The target was a cupin from an unclassified Flavobacterium, possibly a single domain of a larger protein. The binding site lay mainly on its β-strands and included neighbouring loops.

Target sequence: MQTVVHTAKLLRNEKEVPKSIAHIIIEIVEYVPHSIARKTIIENENNSLTAVSFDEGEIFCEKTTEYDTYIQVIDGNADLTMGKKDIKLKLGESIIIPENTLFCFIANEPFKVTITIIKNSI

Starting nanobody: EVQLVESGGGLVQPGGSLRLSCAASDYDIGLLLVGWYRQAPGKGREFVAAIDTDSDTVYADSVKGRFTISRDNSKNTVYLQMNSLRAEDTAVYYCAAKNEGAYYFNYWGQGTQVTVSS

Here is the predicted structure of the unmutated complex.
């Protein structure tokens, strides 16, 4: 099997937030100049919940895997392009990006999201 | 390491067409998510289009219907066909790519100038 298959992108190089402690969601991840920053909230074999910040000018493109991706804006406004649609997501809005969908976030202003991927259990 | 080289830029009249090429070396472009970006003088970098390994595409609203991104893996090249060009399309166009699993576009070309004027 020599073909690379797109799978869910697991943001696994960060330590999970502490359990049993209340968190202010927008404070879990900070804006970093000229950067995309990520903090893992929960991650295991089947699930990923990550907070992500985008400084102005950052662009992130990814193809979802065989699993839907749920995205919620927790700070700022996010510009999203997927398929043939352009969607502006305001603070508090969310969207499900279907499986096997190429999407791009474009940070015309700084914003933060949570990204949730739930794989079916077997 | 992935090396990207853009070509095909130039001077063109409004309403004209150009085809940009982004050729990869030292890596199979078919394994990369590839995007085109542009930067006009005094402005920030603007997303134009992207193509994934399955050839699904996305476009910025400003170019939909006029630009087409495509890939030819046998030539290890991604193309941007630009039709119905306008003065506002004048910019340096950059090809950028990322591996699957990468968070940033890690590989950038040096850019090719597109100038749309009478």
């Amino acid at each position: 099997m020599q073909t690379v298959v797109h799978t869910a992108k697991l943001l696994r190089n960060e330590k999970e937030v502490p359990k049993s402690i209340a968190h202010i969601i927008i404070e879990i991840v900070e804006y970093v100049p000229h950067s995309i920053a990520r903090k893992t909230i929960i991650e295991n074999e089947n699930n990923s919940l990550t907070a992500v910040s985008f400084d102005e000018g950052e662009i992130f493109c990814e193809k979802t895997t065989e699993y839907d991706t749920y995205i919620q804006v927790i700070d700022g406004n996010a510009d999203l392009t997927m398929g043939k649609k352009d969607i502006k997501l305001k603070l508090g809005e969310s969207i499900i990006i279907p499986e096997n969908t190429l999407f791009c976030f474009i940070a015309n202003e700084p914003f933060k999201v949570t990204i949730t991927i739930i794989k079916n259990s077997i | 390491e992935v090396q990207l080289v853009e070509s095909g830029g130039g001077l063109v009249q409004p309403g004209g067409s150009l085809r940009l090429s982004c050729a990869a070396s030292d890596y199979d472009i078919g394994l990369l998510l590839v995007g085109w970006y542009r930067q006009a003088p005094g402005k920030g970098r603007e997303f134009v289009a992207a193509i994934d390994t399955d050839s699904d595409t996305v476009y910025a609203d400003s170019v939909k219907g006029r630009f087409t991104i495509s890939r030819d893996n046998s030539k290890n090249t991604v193309y941007l066909q630009m039709n119905s060009l306008r003065a506002e399309d004048t910019a340096v166009y950059y090809c950028a790519a990322k591996n699957e699993g990468a968070y940033y576009f890690n590989y950038w070309g040096q850019g090719t100038q597109v100038t749309v004027s009478s």

Residues are numbered sequentially along each chain, without an antibody numbering scheme. All structures were modelled, and every judgement of binding came from a predicted interface rather than a measurement. Each candidate was compared with the parent, the best design up to that point.

## Candidate 1

K98N and Y103D altered CDR3. Lys98 had formed a salt bridge with target Glu62 and a hydrogen bond to the Cys61 backbone, while Tyr103 lay against target Arg38 and Phe60. The candidate ranked worse and could not be placed reliably. Losing the charge pair, the ring or both may have been responsible.

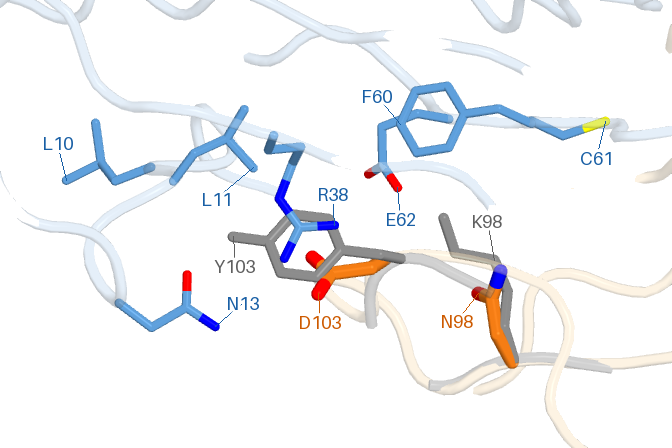
K98N and Y103D near target Arg38, Phe60, Cys61 and Glu62, with old side chains gray, new ones orange and target residues blue. In every panel, a dashed line is a polar contact in that particular model; some don't hold up in repeat predictions, and the text doesn't count them.

## Candidate 2

D52M replaced a CDR2 aspartate that paired with target Lys63 and touched Leu102. Y103F removed the hydroxyl from the ring beside target Arg38 and Phe60. The pair ranked worse, with an uncertain binding mode. Methionine cannot form a salt bridge, a plausible but unisolated cause.

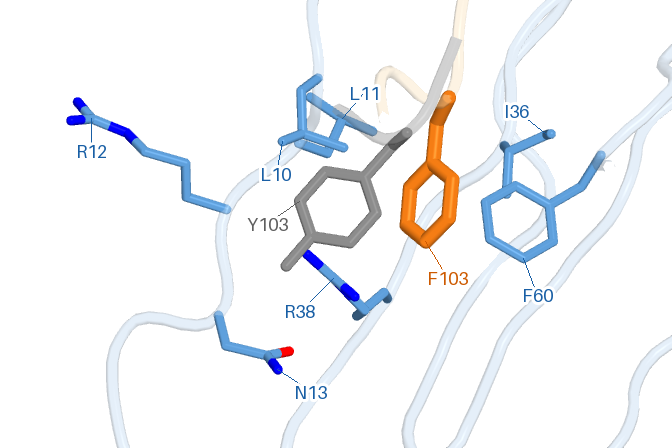
Y103F near target Arg38 and Phe60.

## Candidate 3

A102Y enlarged a CDR3 alanine that only grazed target Glu62. It ranked worse than the parent, and no dependable structure emerged to explain why.

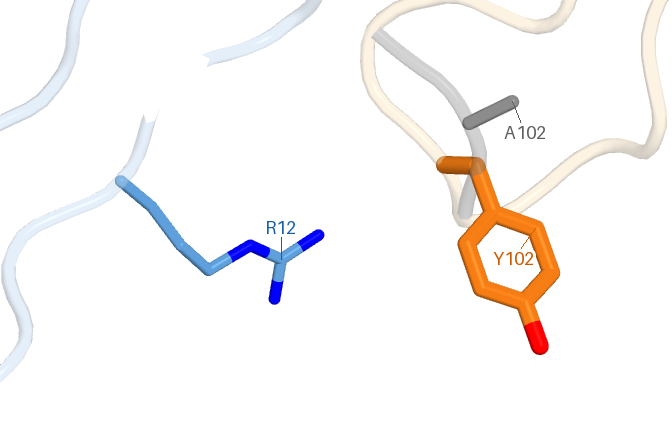
A102Y near target Arg12.

## Candidate 4

T57I changed a CDR2 threonine in faint contact with target Gly83 and Leu102, and F105L changed a CDR3 phenylalanine resting on target Cys61. The ranking worsened. With the pose unresolved, neither replacement could be singled out.

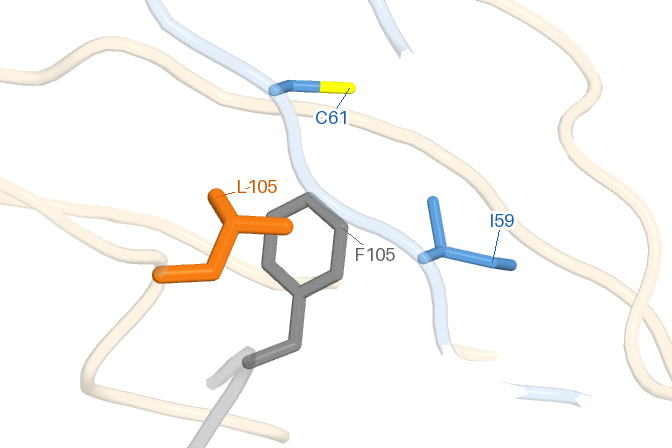
F105L near target Ile59 and Cys61.

## Candidate 5

L31K introduced a positive charge at a CDR1 position with no persistent target contact. The candidate ranked about the same, although its placement was uncertain, and the parent was kept.

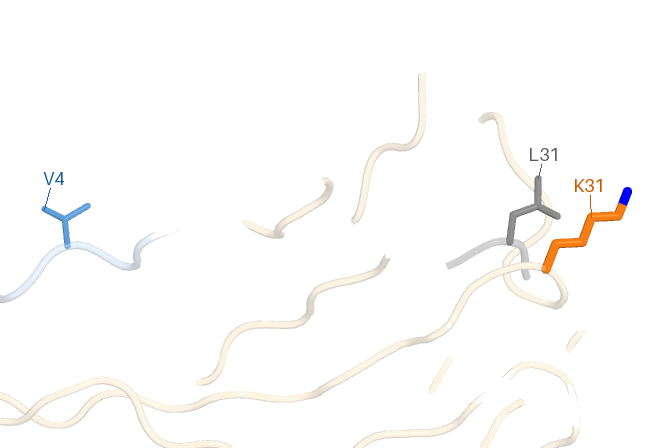
L31K near target Val4.

## Candidate 6

F105L alone exchanged the ring on target Cys61 for a branched side chain. This too ranked worse, without a trustworthy pose. Leucine's shape may have suited the spot poorly, and it could account for the result of candidate 4.

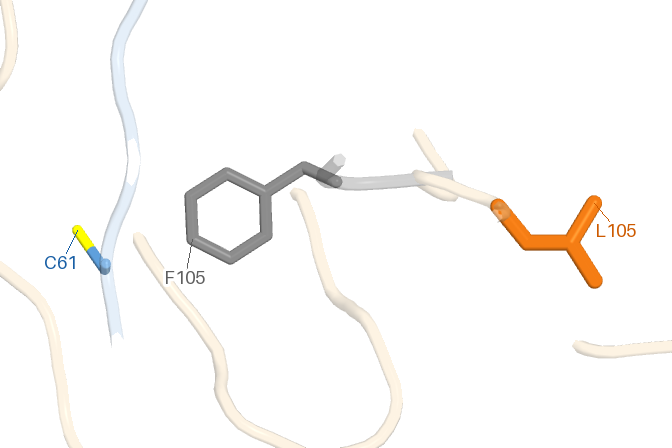
F105L beside target Cys61.

## Candidate 7

T53N and V58W both fell in CDR2. Thr53 had no regular partner, whereas Val58 sat against target Thr81, Met82 and Leu102. The combination ranked worse and its orientation was unclear. Tryptophan may have been too bulky for that patch.

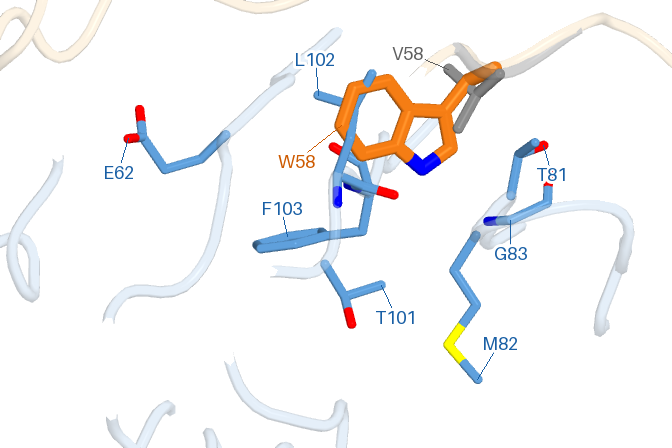
V58W near target Thr81, Met82 and Leu102.

## Candidate 8

D52Y, T57L and Y104N were combined. Asp52 had paired with target Lys63, Thr57 had brushed target Gly83 and Leu102, and CDR3 Tyr104 had no lasting contact. A worse ranking followed, with no reliable complex. As in candidate 2, removing the Asp52 charge was one possible cause.

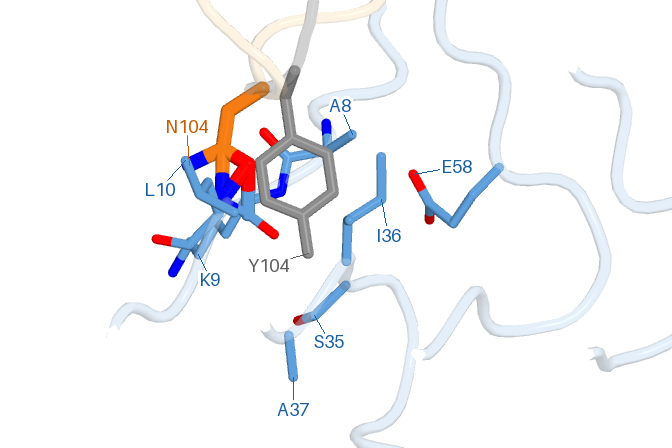
Y104N near target Leu10, Ile36 and Glu58.

## Candidate 9

E100R reversed the charge of a CDR3 residue with no stable contact, and F105A trimmed the side chain on target Cys61. The candidate ranked better and became the parent. Arg100 now lay against target Lys63, while Ala105 made no consistent contact. Arginine's reach may have helped, although the two effects were not separated here. The ring at binder position 105 was evidently dispensable in this combination.

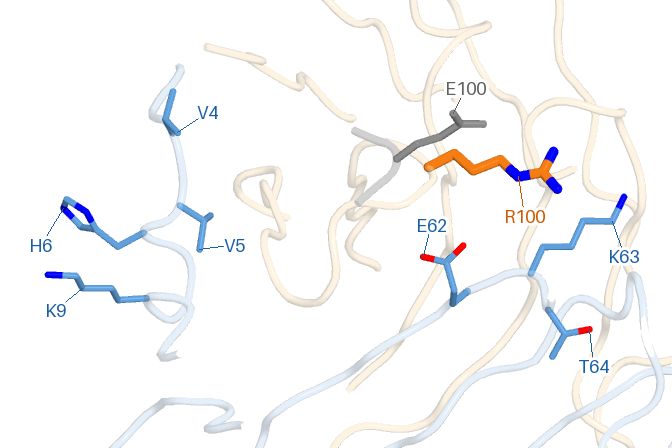
E100R near target Glu62, Lys63 and Thr64.

## Candidate 10

L33I reshaped a CDR1 side chain that touched target Cys61, Glu62 and Leu102. It ranked better and was carried forward. Ile33 rested on target Glu62 and Lys63 instead, so its earlier branch point may have fitted better along the nonpolar parts of those residues.

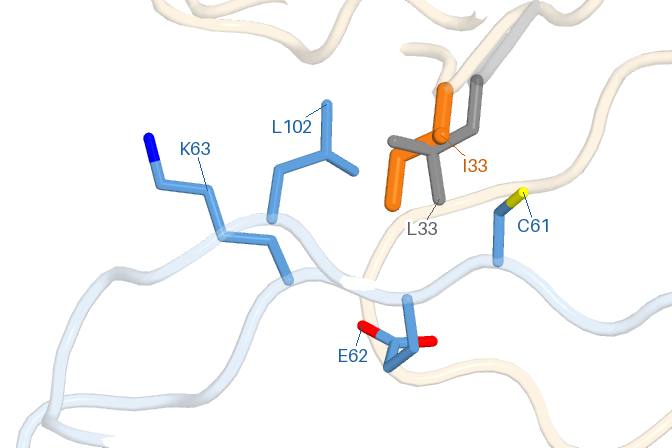
L33I among target Cys61, Glu62, Lys63 and Leu102.

## Candidate 11

A102Y was applied to the current parent, where Ala102 skimmed target Phe60 and Glu62. This time it ranked better and was retained. Tyr102 made a backbone hydrogen bond to target Arg38 and packed against Arg38, Phe60, Glu62, Phe103, Ile115 and Ile117. Binder Asp54 also settled against target Lys63, and binder Asp61 eased away from the like-charged target Asp86.

The ring probably filled a largely hydrophobic space that alanine left empty. The contrast with candidate 3 suggested that this benefit depended on the intervening replacements.

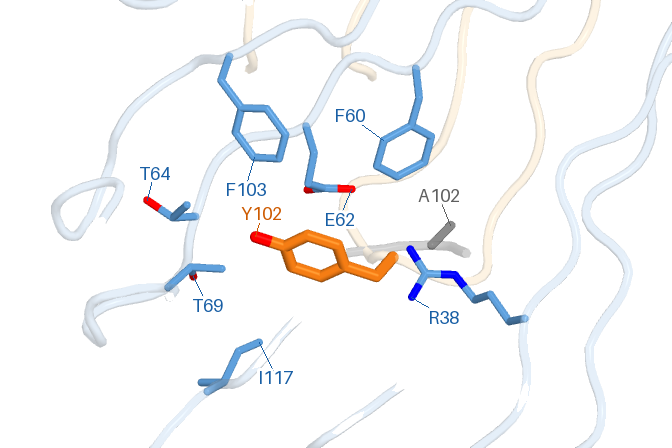
A102Y among target Arg38, Phe60, Glu62, Phe103 and Ile117.

## Candidate 12

R100E restored glutamate where Arg100 packed on target Lys63 and hydrogen-bonded to the backbone of Lys63 and Thr64. The result ranked far worse. Glu100 only grazed target Glu62, and binder Asp54 lost its packing on target Lys63. Glutamate cannot donate arginine's side-chain hydrogen bonds and may have been repelled by Glu62.

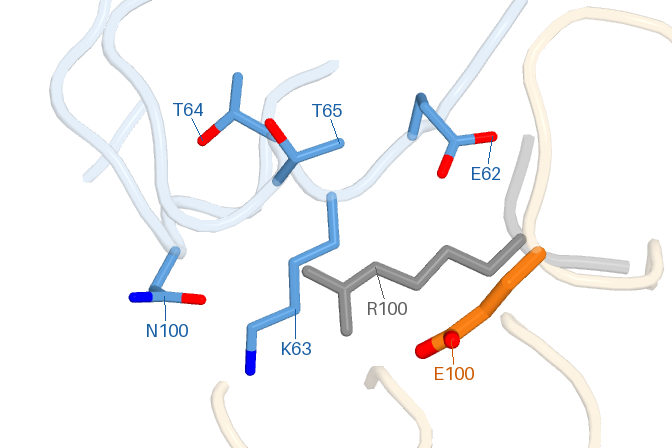
R100E near target Glu62, Lys63 and Thr64.

## Candidate 13

R100E was paired with Y103S, replacing both the arginine at target Lys63 and Thr64 and a tyrosine that by now lay on target Arg12. The candidate ranked worse. The binder shifted, both new residues made only marginal contacts, and its Tyr102 traded links to target Arg38 and Ile115 for hydrogen bonds to Glu62 and Thr69. Losing the arginine was probably sufficient to explain the decline.

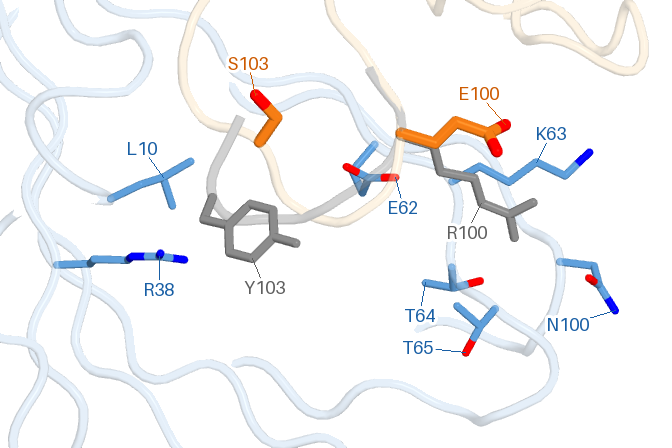
R100E and Y103S near target Arg38, Glu62, Lys63 and Thr64.

## Candidate 14

T53S in CDR2 accompanied N99F and N106D in CDR3. The old residues lightly touched the target: Thr53 at Lys63, Asn99 at Glu62, and Asn106 at His6 and Ile59. Together the replacements ranked better, giving a new parent. Ser53 had no steady partner, and Phe99 and Asp106 merely brushed target Glu62 and Ile59, respectively. These contacts did not explain the gain.

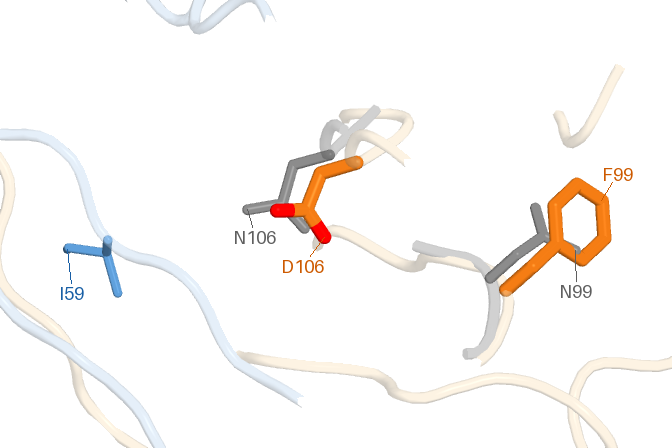
N99F and N106D with target Ile59.

## Candidate 15

I33H, D54E and V58F changed three contact residues. Ile33 lay on target Glu62 and Lys63, Asp54 paired with Lys63, and Val58 covered target Thr81, Met82, Gly83 and Leu102. This candidate ranked far worse and lacked a credible pose. All three side chains grew, so crowding was plausible, but no single cause was established.

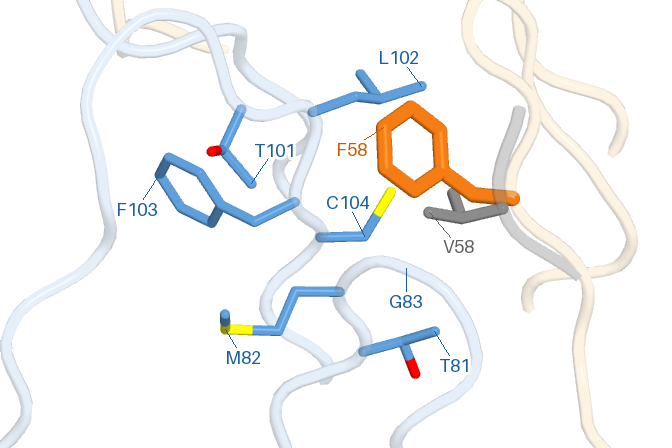
V58F near target Thr81, Met82, Gly83 and Leu102.

## Candidate 16

R100G removed the side chain that engaged target Lys63 and Thr64 and now also hydrogen-bonded to target Asn100. It ranked far worse. Gly100 made only slight contact with target Glu62, and binder Tyr102 lost its packing on target Phe103 and Ile115. Since neutral glycine also did poorly, arginine probably contributed its own bonds and helped hold CDR3 in place, beyond simply avoiding a negative charge.

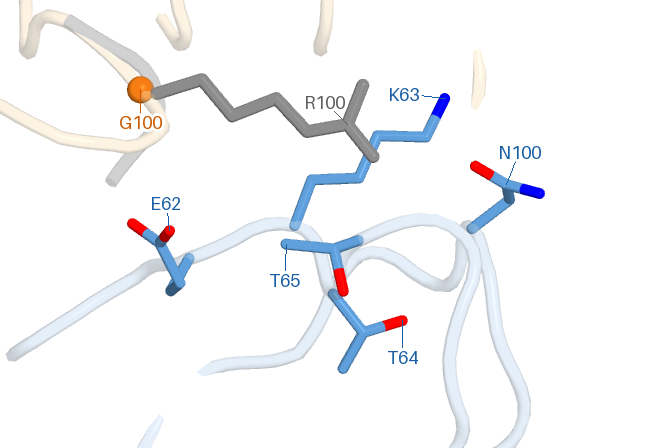
R100G near target Lys63, Thr64 and Asn100.

## Candidate 17

I51T made a CDR2 residue at the fringe of target Leu102 more polar. The ranking was essentially unchanged, and the parent stayed. Thr51 remained peripheral, which probably explained the tolerance, although binder Asp56 gained contact with target Leu102.

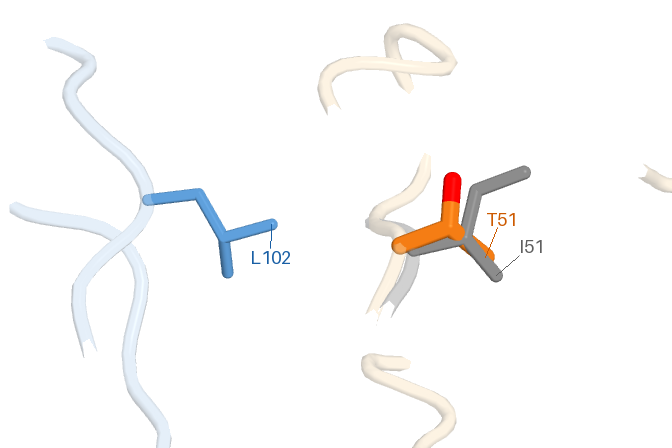
I51T beside target Leu102.

## Final design and target preferences

Candidate 14 was the best design overall, carrying L33I, T53S, N99F, E100R, A102Y, F105A and N106D. It ranked far better than the start, and its interface was predicted with confidence.

Final nanobody: EVQLVESGGGLVQPGGSLRLSCAASDYDIGLLIVGWYRQAPGKGREFVAAIDSDSDTVYADSVKGRFTISRDNSKNTVYLQMNSLRAEDTAVYYCAAKFRGYYYADYWGQGTQVTVSS

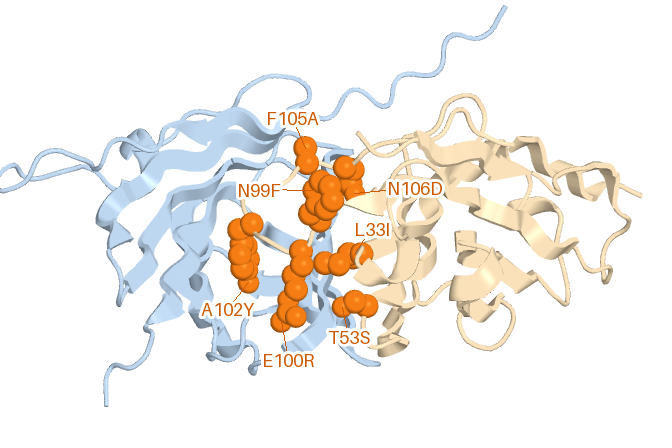
The final complex, with the target pale blue, the binder pale orange and side chains that differ from the start shown as orange spheres.

The predictions favored two CDR3 anchors. One was arginine at binder position 100, donating hydrogen bonds around target Lys63, Thr64 and Asn100. The other, once the surrounding replacements were present, was tyrosine at binder position 102, against target Phe60, Glu62, Phe103 and Ile115.

The best model also matched the target's charges, with binder Asp52, Asp54 and Asp56 around Lys63, and binder Lys98, Arg45 and Lys64 opposite Glu62, Glu58 and Asp86, respectively. Compact hydrophobic residues suited binder positions 33 and 58, while framework Tyr37 and Phe47 covered the patch around target Ile59. Most of these supporting residues were never varied alone.

The predictions argued most clearly against glutamate or glycine at binder position 100, and against leucine at 105 in the starting design. On weaker evidence from combined replacements, they also disfavored removing the charge of binder Asp52 or Lys98 and placing a large ring at binder position 58.